Design review of a minibinder against a bacterial DUF2200 domain-containing protein

The target was a bacterial DUF2200 domain-containing protein, or possibly one domain of it: MARHRIFSTAVASVYPHYVAKAERKGRSRREVDEVICWLTGYDEAGLADVIARQVDLETFFAQAPRVNPNAALITGVICGYRVEEIEDPLMQQIRWMDKLVDEVARGKKMTSILRSGTPGAPAGTSSPPPSD

The starting minibinder was: DMFEIMEEFFEELDKADNVEEKYRIYDRYKEIAKRRIRAAAGLSEEEAESSIDSFTDEMRIMFKEYLRQ

A model of the two together, with the target as the first chain:
Amino acid sequence: MARHRIFSTAVASVYPHYVAKAERKGRSRREVDEVICWLTGYDEAGLADVIARQVDLETFFAQAPRVNPNAALITGVICGYRVEEIEDPLMQQIRWMDKLVDEVARGKKMTSILRSGTPGAPAGTSSPPPSD
Amino acid sequence: DMFEIMEEFFEELDKADNVEEKYRIYDRYKEIAKRRIRAAAGLSEEEAESSIDSFTDEMRIMFKEYLRQ
């Protein structure tokens, strides 16, 4: 896969834009931090360290303590990509992060943004669970 | 595809002789991307707006970094 330029972009370069996007819509930096930490397993101190050290997006996700398995429940379009259809794992993780921040900025409830449930629900649902 | 639009943008930036031309290329590719996103089948107005906002933010971030070099 050809390497996207965003992979070598620092988290510190993206993060202020995420915060500004959320704050323009009356949401908070704390909510931006919460979705990033939920996605990646970093805590607040770890995220702050990544930003202070100018860690790029590729390294950020490669060193993530635990990418949330419920990220697989994230669907929809961001940046012109349908996130569930992205084949490159790193691109998908970056677009997951973009999608979550966009949902914060769009006013969705945090309980809806931070997916809970069973990852990997079938695409194009072929049968509902027990209709007996 | 949006990956290709971003790659073409940087290829065109590398050909530019001065910063004024680089800003014209930036404005042109921003419009190309908006048109591509709006042309995608099956997007609601809200989905298109979100994608345009997010893509153009990413483009702006990378463009500003490009100019610092």

All structures and outcomes here are computed predictions, and none has been tested by experiment.

The first variant carried D57T, which raised predicted binding. In the binder's third helix, D57 had made no lasting contact with the target, whereas threonine rested against target H17. Its methyl group may have offered the histidine ring a better surface than a carboxylate had. The salt bridge to target R106 also passed from binder D53 to E46. This variant became the template, the best design so far and the basis for further replacements.

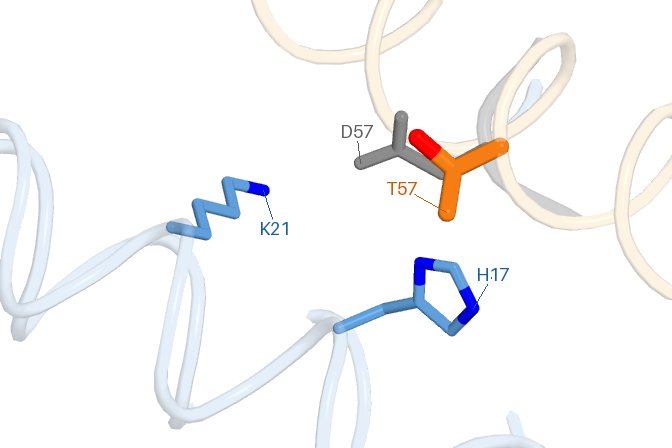
D57T is shown near target H17 and K21, with the old side chain gray, the new one orange and target residues blue. Here and below, any dashes link polar atoms that lie close in one sampled model; some don't hold up in repeat predictions, and the text doesn't count them.

With I61L, the binder ranked below the template in predicted binding. In the third helix, I61 had lain against target S13, V14 and H17. Leucine kept only S13, and binder S51 lost its packing against target C79. The two side chains are equal in size but branch differently, so this patch appeared to select for shape as well as hydrophobicity. I61 stayed.

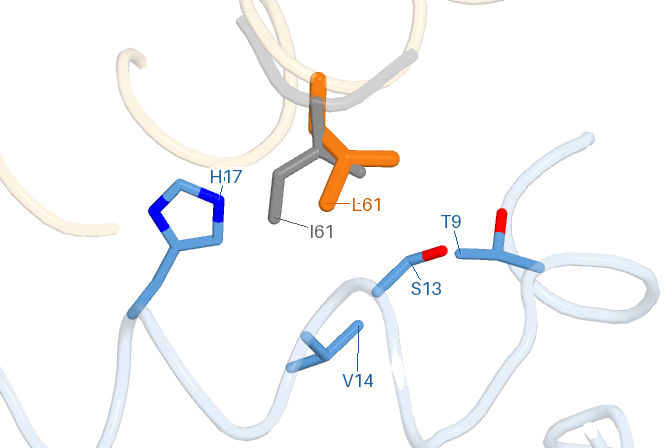
I61L is shown with target T9, S13, V14 and H17.

The prediction for F10S was severely impaired binding. F10, in the binder's first helix, had packed against target R5, which serine hardly reached. Binder S54 gained contact with target C79, but binder M2, F3 and M62 lost target Y81, A2 and I6, respectively. The ring probably both covered the arginine and helped hold the binder's helices in position. F10 was retained.

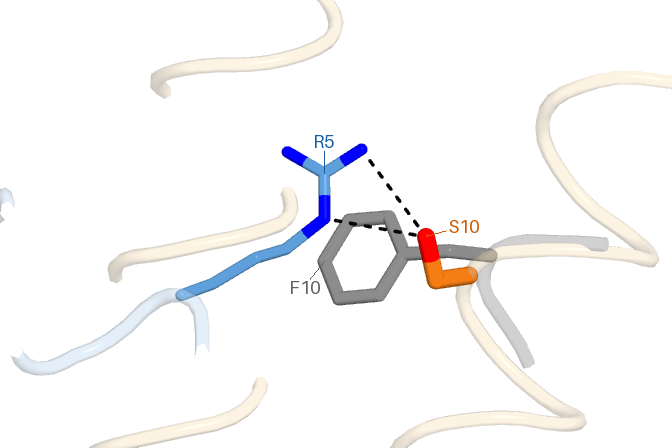
F10S is shown beside target R5.

After I37L/G42D/E46D, the expected affinity was about the same. Position 37, in the second helix, only grazed target G80 with either side chain. In the binder's loop, D42 gained a backbone hydrogen bond to target R82, while the shorter D46 in the third helix gave up packing and a salt bridge with target R106. Gains and losses may have cancelled, but the separate effects were unresolved. The template was unchanged.

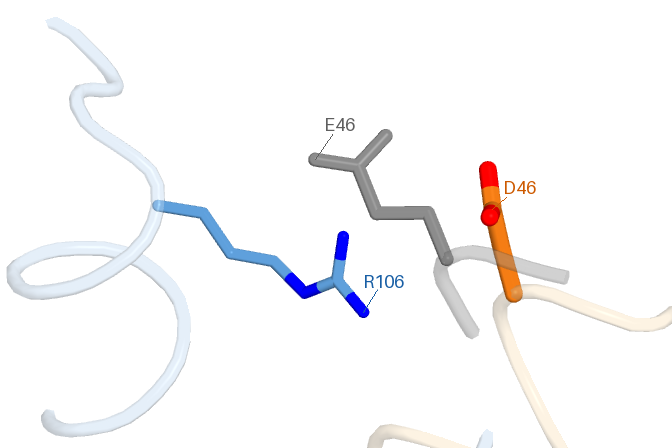
E46D is shown beside target R106.

E58S was a large predicted impairment. From the third helix, E58 had packed against target I6 and formed a salt bridge with target R95, despite lying near the like charge of target D98. Serine was too short to engage I6 or R95 properly. Those interactions seemed to be worth much more than any relief from repulsion, and E58 was kept.

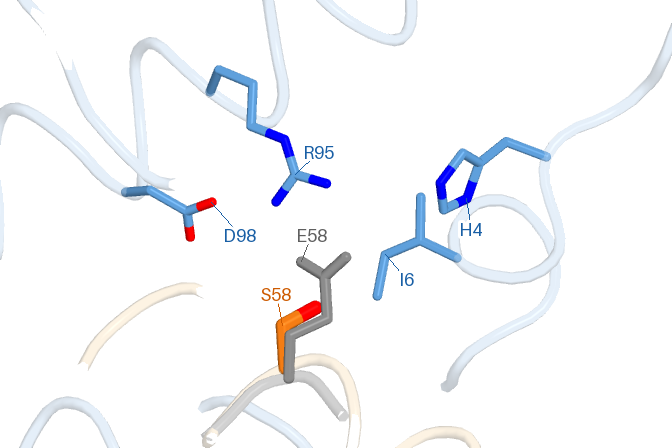
E58S is shown with target H4, I6, R95 and D98.

For the I37S variant, the computed verdict was a much poorer binder. I37 had only skimmed target G80, so losing that contact explained little. However, binder M2, S51 and I61 also lost packing against target Y81, C79 and S13, respectively. Since leucine had been tolerated here alongside other replacements, a bulky hydrophobic residue in the second helix may have supported the fold behind the interface. The template kept I37.

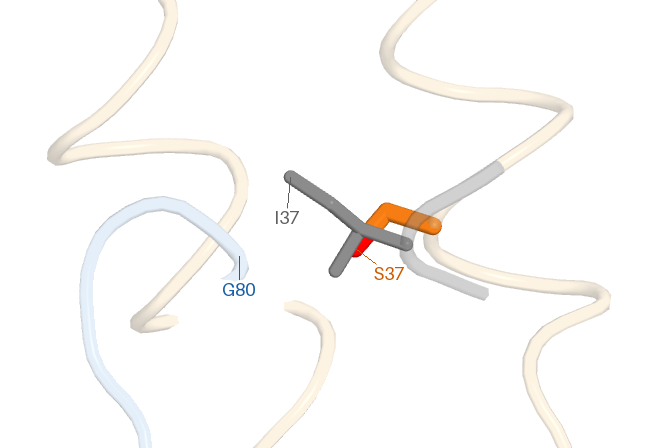
I37S is shown near target G80.

S54F increased modelled binding. In the middle of the third helix, serine had hydrogen-bonded to target K21 and touched target I78. Phenylalanine reached across target Y18, K21, I78, D98, V101 and D102, apparently filling a pocket lined by hydrophobic groups and the carbon portions of charged side chains. Target K21 found new hydrogen bonds with binder T57 and, through a backbone contact, D53. The variant became the template, now carrying S54F/D57T.

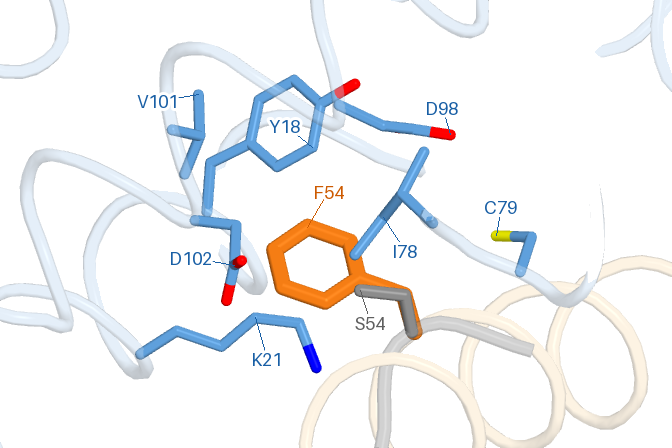
S54F is shown among target Y18, K21, I78, C79, D98, V101 and D102.

With E46Y/S51Q/F54N, all in the third helix, the binder was predicted to fall far below the template. Y46 lost the packing and salt bridge with target R106. Q51 kept a hydrogen bond to the target backbone at C79 and added one at V77. N54 hydrogen-bonded to target K21 and touched I78 and C79, but left most of the ring's contacts unmade. The new polar contacts apparently did not compensate, although no single replacement could be blamed. None was kept.

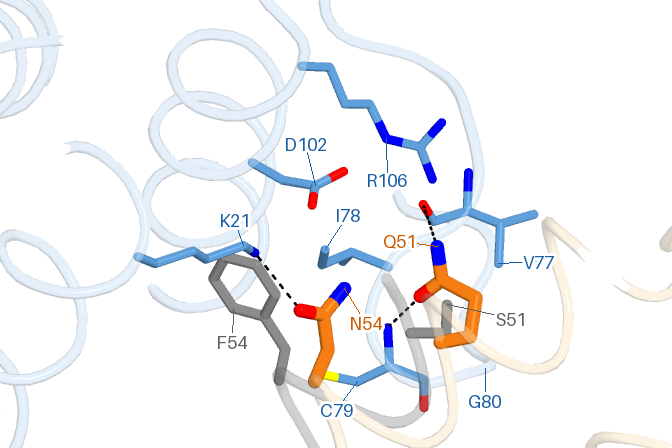
F54N and S51Q are shown with target K21, V77, I78, C79, G80, D102 and R106.

Modelling F54E gave greatly impaired binding. Glutamate formed a salt bridge with target K21, but lost the packing against target Y18 and V101 and brought a negative charge close to target D98 and D102. Binder D53 and T57 also lost their hydrogen bonds to K21. Poorer filling and repulsion probably outweighed the new ion pair, so F54 remained.

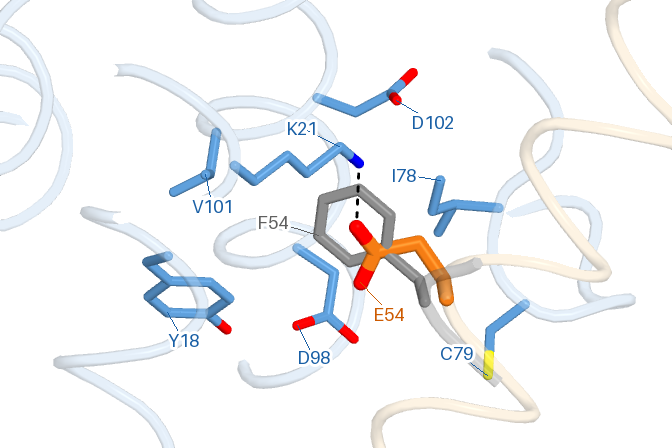
F54E is shown among target Y18, K21, I78, C79, D98, V101 and D102.

After F54N alone, the predicted affinity was lower. Asparagine touched target I78, C79 and D98 and hydrogen-bonded to D98, but lacked the ring's broad coverage. The penalty was milder than with glutamate, consistent with a neutral side chain escaping repulsion. It was also milder than with E46Y/S51Q/F54N, suggesting that E46Y, S51Q or both had done additional harm there. The template stood.

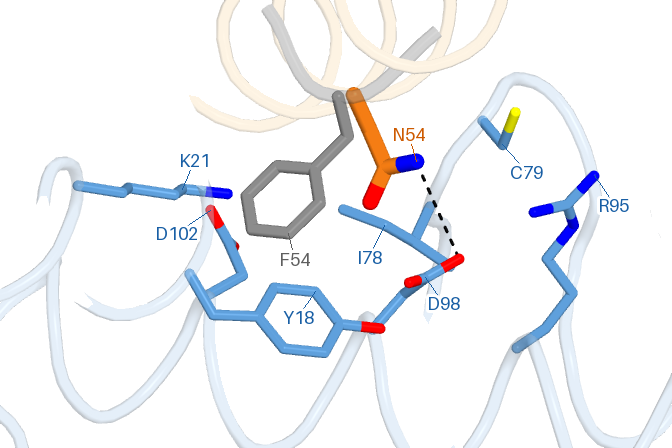
F54N is shown among target Y18, K21, I78, C79, R95, D98 and D102.

F54P/E58K/E65N amounted to a severe predicted impairment. The variant could not be placed reliably on the target, so there were no new contacts to interpret. Proline removed the F54 ring and may have disrupted the third helix, while lysine reversed the charge that had paired with target R95. Binder E65 had only brushed target T9. The individual effects were unknown, and the variant was dropped.

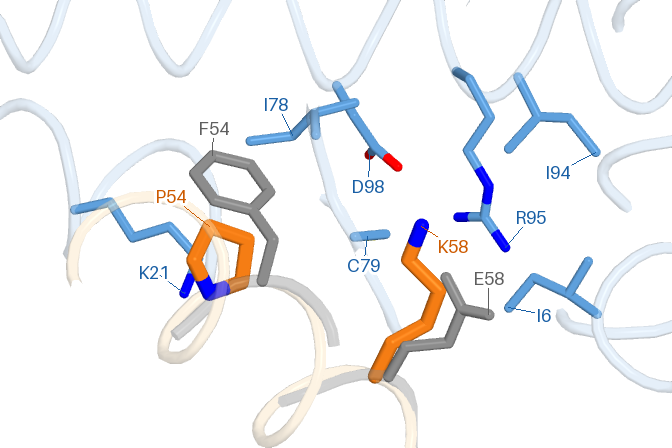
F54P and E58K are shown with the variant laid onto the template's pose, near target I6, K21, I78, C79, I94, R95 and D98.

The S51F variant was computed to be a far weaker binder. In the third helix, S51 had sat against target I78 and C79 and hydrogen-bonded to the C79 backbone. With phenylalanine, the bound arrangement was too uncertain to read. A plausible explanation was that the ring could neither fit so close to the target loop nor replace the hydrogen bond. S51 was retained.

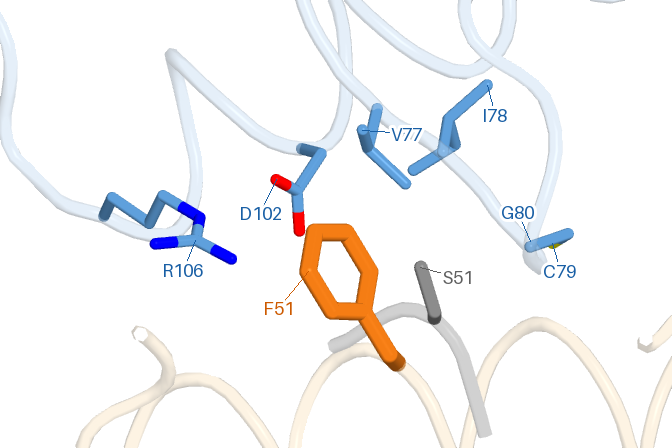
S51F is shown with target V77, I78, C79, G80, D102 and R106.

R60M kept predicted binding roughly steady. At this third-helix position, arginine and methionine both made only glancing contact with target H17, so the positive charge appeared to contribute little. The replacement was not carried forward.

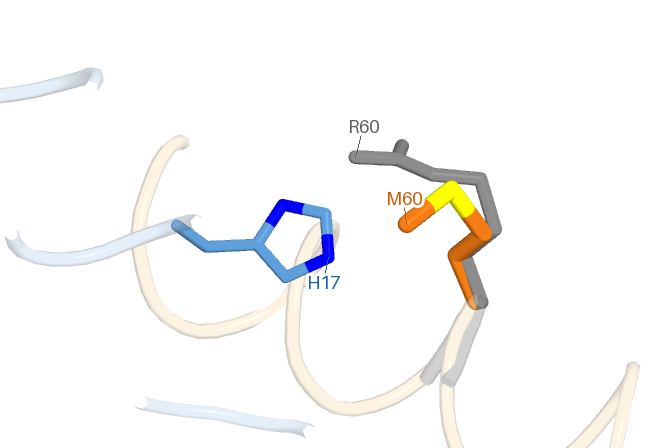
R60M is shown near target H17.

With F3T, the binder ranked alongside the template in expected binding. Near the start of the first helix, F3 had leaned on target A2 and H4. Threonine kept H4 and made a hydrogen bond to target Y81, which may have offset the lost packing. An aromatic ring seemed dispensable here, though the template kept F3.

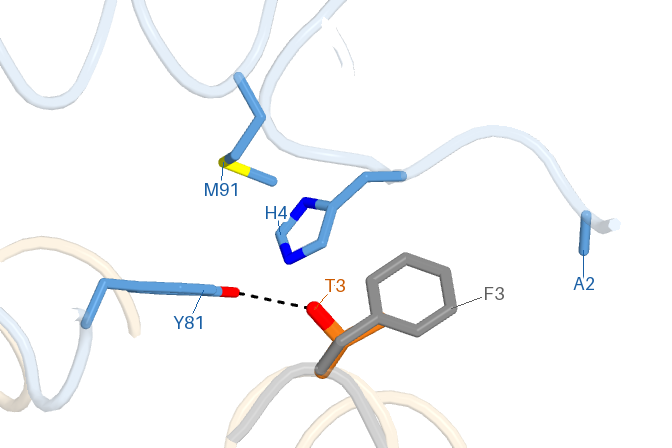
F3T is shown with target A2, H4, Y81 and M91.

The prediction for F3E/S51A/M62E was much weaker binding. Binder E3 still engaged target H4 and also touched Y81. A51 stayed against target I78 but lost the packing and backbone hydrogen bond at C79. In the third helix, M62 had covered target H4, R5 and I6, whereas glutamate kept only R5. The missing hydroxyl and the loss of hydrophobic cover for I6 were both plausible causes, but neither was isolated. The variant was set aside.

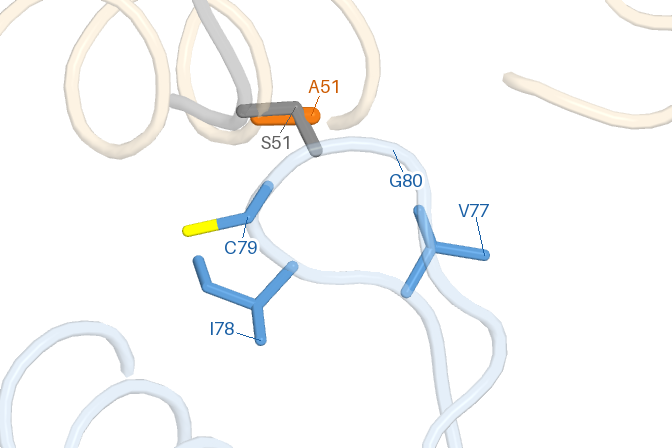
S51A is shown beside target V77, I78, C79 and G80.

After D53M, the computed affinity was essentially unchanged. In the third helix, D53 had formed salt bridges with target K21 and R24 and a backbone hydrogen bond to K21. Methionine simply lay against K21. The ion pairs may have been worth little in competition with water, or the new packing may have replaced them. D53 stayed in the template.

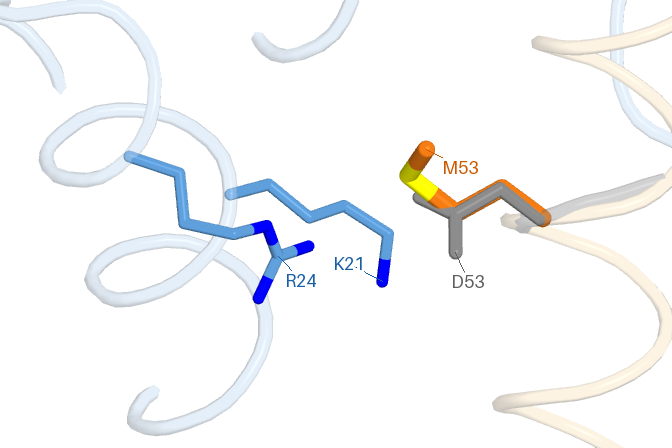
D53M is shown with target K21 and R24.

D27E/F55Y/M62L was a predicted improvement. Position 27, in the second helix, had no persistent target contact before or after. In the third helix, Y55 packed against target C79 as phenylalanine had, and L62 kept target R5 and I6 while releasing H4. Binder E58 gained a hydrogen bond to target H4, and binder E65 gained packing and a hydrogen bond with target T9. The end of the helix may have seated better, but the benefit could not be assigned to one replacement. All three entered the template.

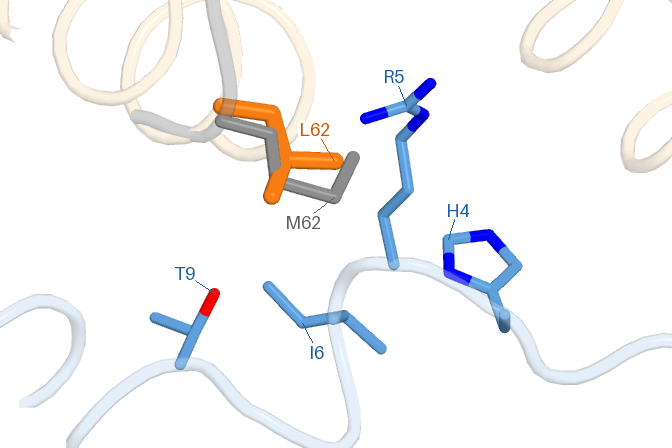
M62L is shown with target H4, R5, I6 and T9.

For the L43Y variant, the modelled verdict was a roughly equivalent binder. In the binder's loop, tyrosine preserved leucine's contact with target V77 and added packing against target G80 and a hydrogen bond to its backbone. Binder E49 gained a salt bridge with target R106, while binder D53 lost its own with target R24. The contacts did not explain why the additions brought no clear benefit, and L43 was kept.

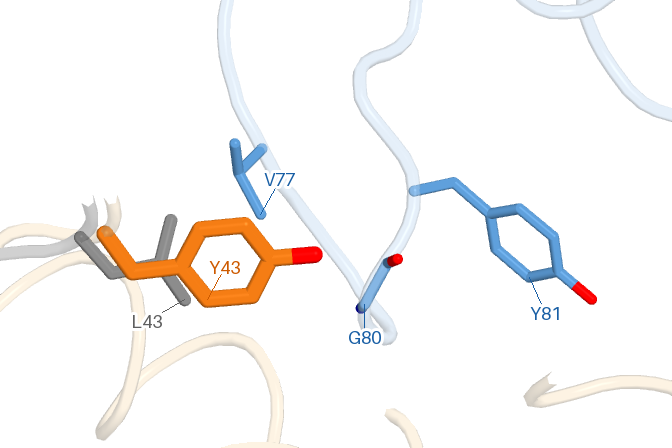
L43Y is shown with target V77, G80 and Y81.

The best design overall carried D27E/S54F/F55Y/D57T/M62L. It ranked far above the starting design in predicted binding, and its interface was modelled with confidence.

Its sequence was: DMFEIMEEFFEELDKADNVEEKYRIYERYKEIAKRRIRAAAGLSEEEAESSIDFYTTEMRILFKEYLRQ

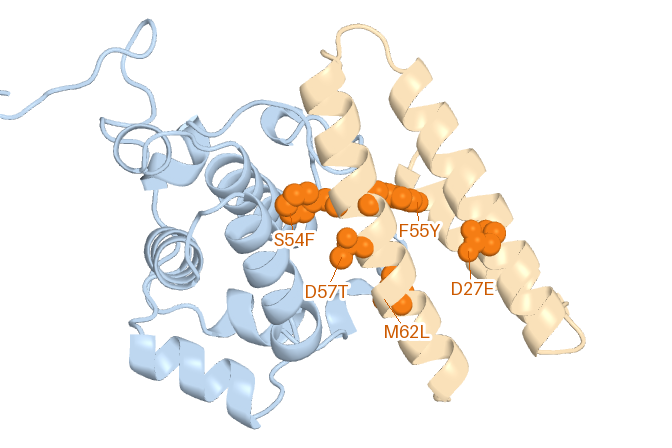
The whole final complex is shown with the target pale blue, the binder pale orange and the side chains that differ from the start as orange spheres.

The predictions favored a binder whose third helix carried most of the interface. At binder position 54, phenylalanine in the pocket around target Y18, I78 and V101 did better than serine, asparagine or glutamate. Position 51 appeared to need a small hydrogen-bond donor against the target backbone at C79, and position 58 a glutamate long enough to reach target I6 and R95. Beside target H17, threonine was preferred to aspartate at 57 and isoleucine to leucine at 61. A hydrophobic residue at 62, against target R5 and I6, and an aromatic one at 55, against target C79, were consistent with good predicted binding, though both positions were changed only in combinations. Outside that helix, the predictions favored phenylalanine at 10 against target R5 and a bulky hydrophobic residue at 37.

Binder positions 3, 43, 53 and 60 each tolerated the single replacement tried, and an extra hydrogen bond or salt bridge was no assurance of a predicted gain. The predictions argued against negative charge at 54 near target D98 and D102, a bulky ring at 51, and shortening 10, 37 or 58 to serine. On the weaker evidence of combined replacements, they also discouraged proline at 54, positive charge at 58 and an acidic side chain at 62.